# Substitutions in a nanobody against a DUF4157 protein

An arginine stood out from one of the target's helices, and in the starting model it met the nanobody in three ways at once: through a salt bridge, a hydrogen bond and packing against an aromatic ring. It belonged to a DUF4157 domain-containing protein from Gammaproteobacteria. All structures and outcomes here came from computation, and none from experiment.

Target sequence: MQELCASLLAFLLAAGATEAPLPPCPSLVVVAPETLARLACSGPCEAAGAYYAATAHSVYLPAGFDADDVQQRGILLHELVHYLQDLRGEFTRGDCHAGLLREVQAFRWQERYLQTQGAWQPVSMALLGYGCAGEPS

Starting nanobody: DVQLQASGGGSVQAGGSLRLSCVASQNISDFFLIGWYRQVPGSQRERVALILSGQTKYAGSVEGRFTISRDNAKNSIYLQMNNLKPEDSAVYYCRAIDDSDYWGQGTQVTVSS

Residues are numbered sequentially along each chain, without an antibody numbering scheme. The arginine was the target's Arg108, and its partners in the binder were Asp99, Asp30 and Phe32, respectively. Nearby, the binder's CDR2 loop covered the target's Met125 and Leu128. Each variant was built on the running best, initially the starting nanobody.

## Asp98 to Phe and Asp99 to Arg

The variant with Asp98 to Phe and Asp99 to Arg was predicted to bind less strongly. In the binder's CDR3, Asp98 had only grazed the target's Val104 and Arg108, while Asp99 had made the salt bridge. The variant could not be placed reliably. Facing Arg108 with another positive charge may have hurt, but the two substitutions were not separated.

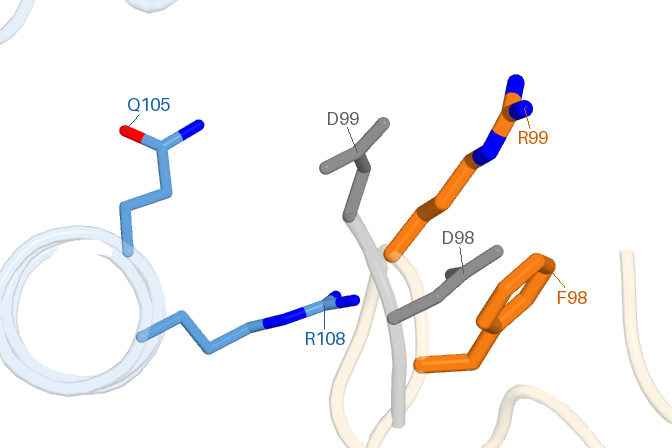
Asp98 to Phe and Asp99 to Arg near the target's Gln105 and Arg108, with old side chains in gray, new ones in orange and target residues in blue. The close-ups each come from a single predicted structure, whose polar contacts are dashed; the text goes by what most predictions agree on, which may be fewer bonds.

## Ile97 to Thr

Following Ile97 to Thr, the target was expected to be bound worse than by the running best. This CDR3 isoleucine had rested against the target's Val104, and with threonine no dependable pose emerged. A smaller, more polar side chain probably made a poorer partner for valine.

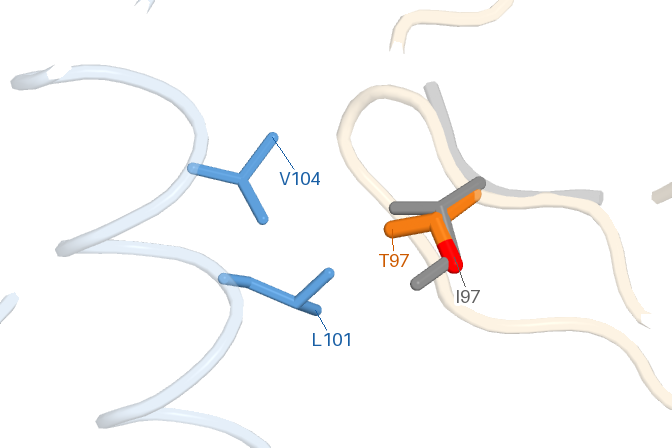
Ile97 to Thr beside the target's Leu101 and Val104.

## Leu52 to Tyr

Consider Leu52 to Tyr, which worsened predicted binding. In CDR2, the leucine had nestled against the target's Met125 and Leu128. A broad, rigid ring may have fitted poorly there, though the variant's placement was too uncertain to show it.

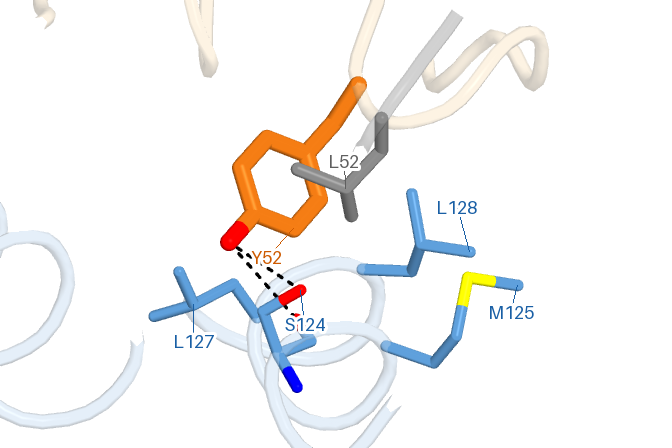
Leu52 to Tyr with the target's Ser124, Met125, Leu127 and Leu128.

## Asp99 to Pro

The Asp99 to Pro variant was computed to bind less strongly. It gave up the charge that had paired with the target's Arg108, and the model found no convincing arrangement. Proline also restricts the backbone, which could have distorted CDR3.

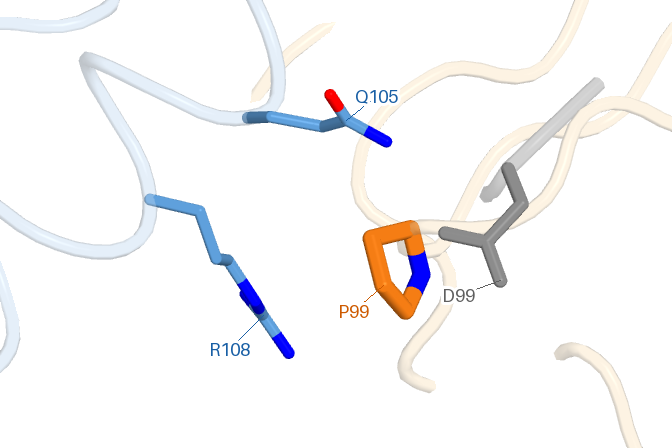
Asp99 to Pro near the target's Gln105 and Arg108.

## Leu52 to Ser

Following Leu52 to Ser, modelled binding fell below that of the running best. No trustworthy pose remained, but serine was probably too short to replace leucine's packing against the target's Met125 and Leu128.

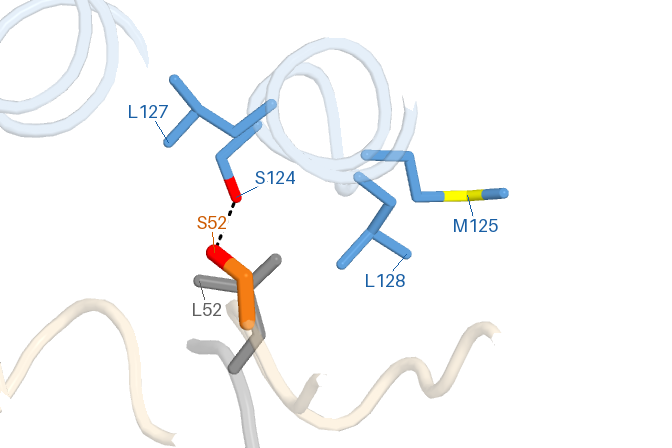
Leu52 to Ser with the target's Ser124, Met125, Leu127 and Leu128.

## Leu52 to Phe

Consider Leu52 to Phe, which weakened binding in the prediction. Leucine's contacts with the target's Met125 and Leu128 gave way to an unresolved pose. Phenylalanine lacks tyrosine's hydroxyl, so their shared setback suggested a problem with the ring itself. The starting nanobody remained the running best.

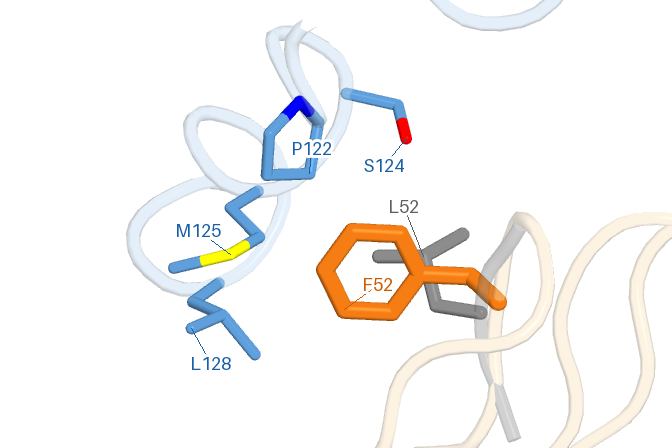
Leu52 to Phe with the target's Pro122, Ser124, Met125 and Leu128.

## Asp99 to Tyr

The Asp99 to Tyr variant was predicted to bind far more strongly. In place of the salt bridge, tyrosine lay against the target's Arg108 and Trp109 and made a backbone hydrogen bond to its Gln105. An aromatic ring can pair well with both tryptophan and arginine's flat, charged tip, which may explain the gain.

The whole pose also shifted. The binder's framework residues Tyr37 and Arg45 reached the target's His97, while binder Asp30, Leu52 and Ser53 lost contacts with target Arg108, Met125 and Glu111, respectively. This variant became the running best.

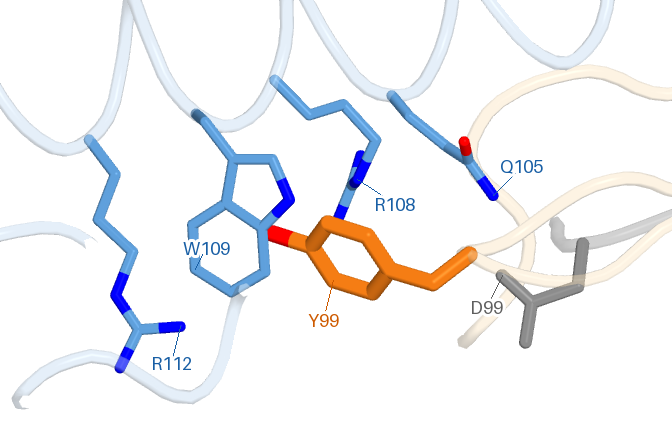
Asp99 to Tyr among the target's Gln105, Arg108, Trp109 and Arg112.

## Phe32 to Tyr and Asp101 to Glu

Following Phe32 to Tyr and Asp101 to Glu, the target was expected to be bound far worse than by the running best. In CDR1, Phe32 had sat among the target's Val104, Arg108, Ser124 and Leu127. Tyrosine lost Leu127, reached the target's Phe107 and Glu111, and hydrogen bonded to Glu111 and Ser124. In CDR3, Glu101 touched the target's Leu101 just as aspartate had.

Elsewhere, the binder's Ile97 traded target Leu100 for Leu101, and its Arg45 and Lys57 lost contacts. These changes did not clearly explain so large a drop or single out either substitution. Extra hydrogen bonds were no guarantee of improvement.

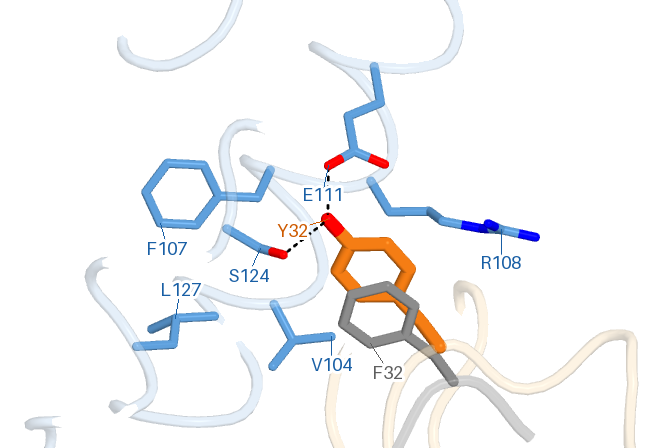
Phe32 to Tyr among the target's Val104, Phe107, Arg108, Glu111, Ser124 and Leu127.

## Leu52 to Phe and Tyr99 to Arg

Consider Leu52 to Phe with Tyr99 to Arg, which greatly worsened computed binding. The binder's Leu52 had been touching the target's Leu127 and Leu128, and Tyr99 had covered the target's Arg108 and Trp109. The variant had no reliable pose. An awkward ring at one position and charge repulsion at the other could both have contributed.

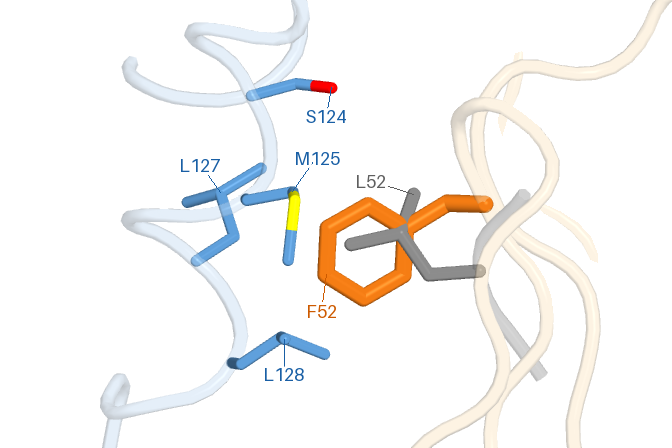
Leu52 to Phe beside the target's Ser124, Met125, Leu127 and Leu128.

## Ser53 to Tyr and Tyr58 to Ser

The variant with Ser53 to Tyr and Tyr58 to Ser, both in CDR2, was predicted to bind more strongly. Ser53 had merely brushed the target's Ser124 and Met125. Tyrosine spread across the target's Glu111, Trp120, Pro122 and Met125 and hydrogen bonded to Glu111, a plausible match for a ring with a polar tip. The binder's Leu33 also gained contact with target Leu127.

Binder position 58 had no steady target contact before or after, so Tyr53 seemed the likelier contributor, although it was never tested alone. Both substitutions were carried forward.

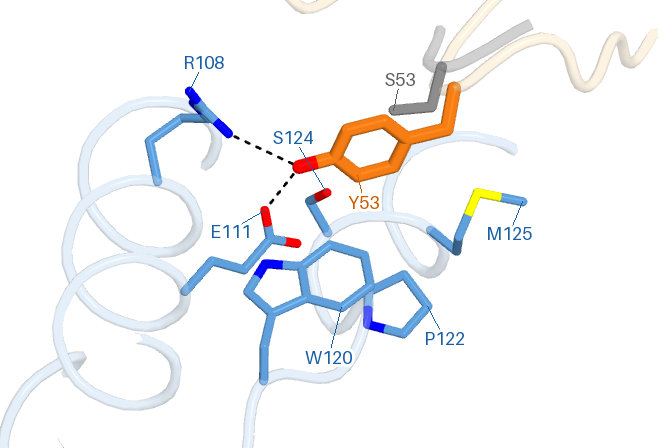
Ser53 to Tyr with the target's Glu111, Trp120, Pro122 and Met125.

## Gln55 to Lys

Following Gln55 to Lys, the target was expected to be bound about as well as by the running best. Both versions of this CDR2 residue leaned on the target's Met125, perhaps because both have a hydrocarbon stem. The substitution was not kept.

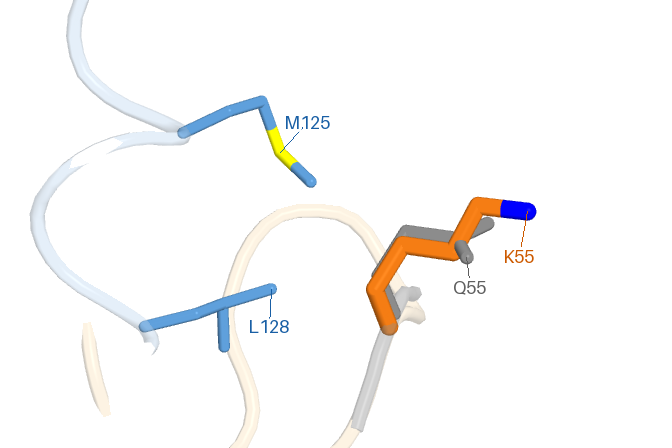
Gln55 to Lys near the target's Met125 and Leu128.

## Leu33 to Val

Consider Leu33 to Val, which reduced predicted binding. The CDR1 leucine had reached the target's Leu127, whereas valine only skimmed the target's Val104. Contacts in CDR2 rearranged too, with Leu52 moving from target Met125 to Leu127. Valine was probably too short for this hydrophobic surface, and leucine stayed.

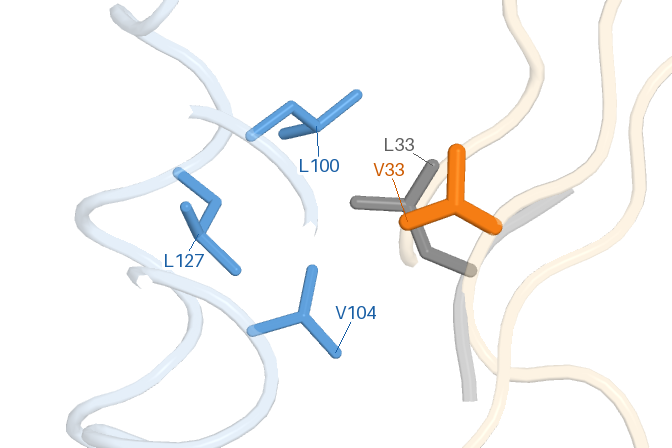
Leu33 to Val with the target's Leu100, Val104 and Leu127.

## Asp98 to His and Asp101 to Ser

The variant with Asp98 to His and Asp101 to Ser was computed to bind far less strongly. In CDR3, Asp98 had scarcely met the target's Val104, and Asp101 had rested on the target's Leu101. Without them the nanobody could not be placed with confidence. Those modest contacts did not account for the size of the loss.

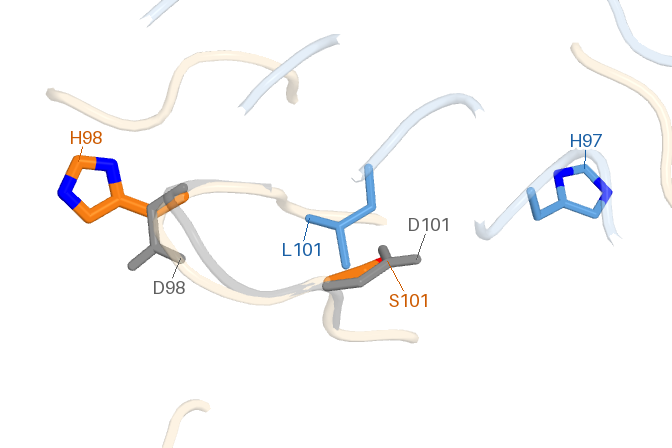
Asp98 to His and Asp101 to Ser, laid onto the earlier design's pose, with the target's His97 and Leu101.

## Leu52 to Arg

Following Leu52 to Arg, the target was predicted to be bound better than by the running best. Leucine had touched the target's Ser124, Met125 and Leu128. Arginine kept the packing against the last two, hydrogen bonded to Ser124 and formed a salt bridge with the target's Glu111. The binder's Phe32 and Leu33 gained hydrophobic contacts, while its Tyr99 lost the bond to target Gln105.

Arginine's flexible stem probably stood in for leucine while delivering a charge that serine and the rings lacked, though those had been tried in earlier designs. This variant became the running best.

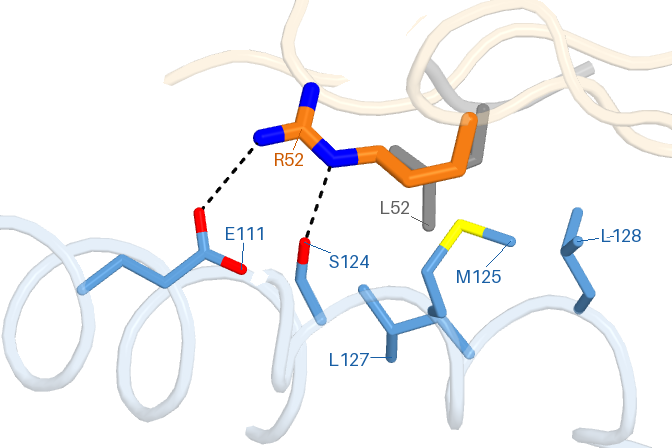
Leu52 to Arg with the target's Glu111, Ser124, Met125, Leu127 and Leu128.

## Tyr99 to Arg

Consider Tyr99 to Arg, which sharply worsened modelled binding. The ring had lain against the target's Arg108, and its replacement left no credible pose. Made alone this time, the substitution supported the inference that a positive charge was unwelcome beside that arginine.

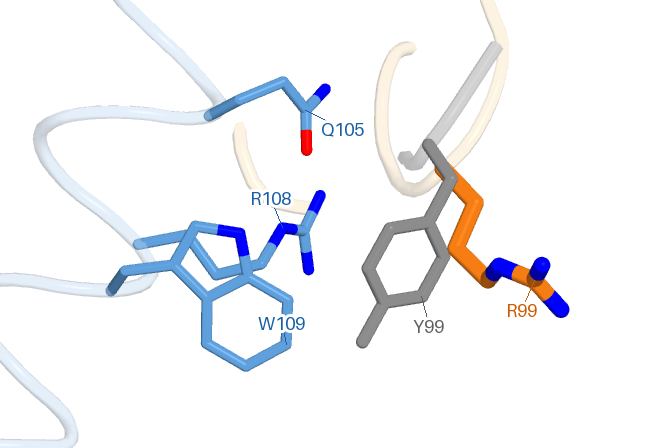
Tyr99 to Arg, laid onto the earlier design's pose, with the target's Gln105, Arg108 and Trp109.

## The final design and what the target wants

The best design overall carried Leu52 to Arg, Ser53 to Tyr, Tyr58 to Ser and Asp99 to Tyr. Its interface was confidently modelled, and its predicted binding was far better than at the start.

Final nanobody: DVQLQASGGGSVQAGGSLRLSCVASQNISDFFLIGWYRQVPGSQRERVALIRYGQTKSAGSVEGRFTISRDNAKNSIYLQMNNLKPEDSAVYYCRAIDYSDYWGQGTQVTVSS

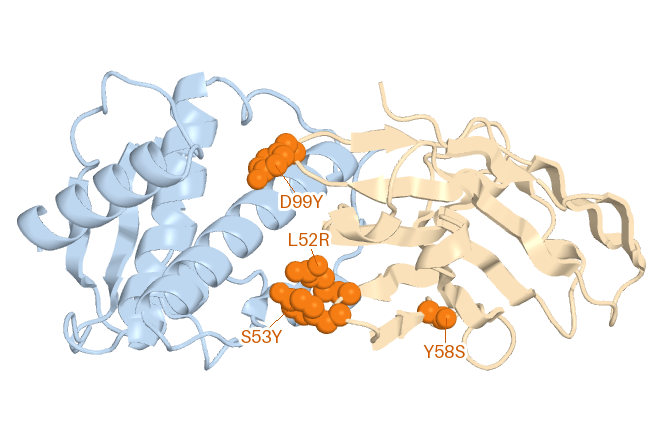
The final complex, with the target in pale blue, the binder in pale orange and side chains that differ from the start as orange spheres.

The predictions favored tyrosine at binder position 99, against the target's Arg108. In CDR2 they favored arginine at 52 and tyrosine at 53 (introduced with Ser58), each combining hydrophobic packing with a polar bond to the target's Glu111. The binder's Phe32, Leu33 and Ile97 supplied hydrophobic cover for the patch formed by target Leu100, Val104 and Leu127, while its Tyr37, Arg45, Arg95 and Trp103, never varied, surrounded the target's His97.

Binder position 55 tolerated either glutamine or lysine. The predictions argued against arginine or proline at 99, phenylalanine, tyrosine or serine at 52, and smaller side chains at 33 and 97. They also suggested caution at the binder's Phe32, Asp98 and Asp101, although these were changed only in double substitutions.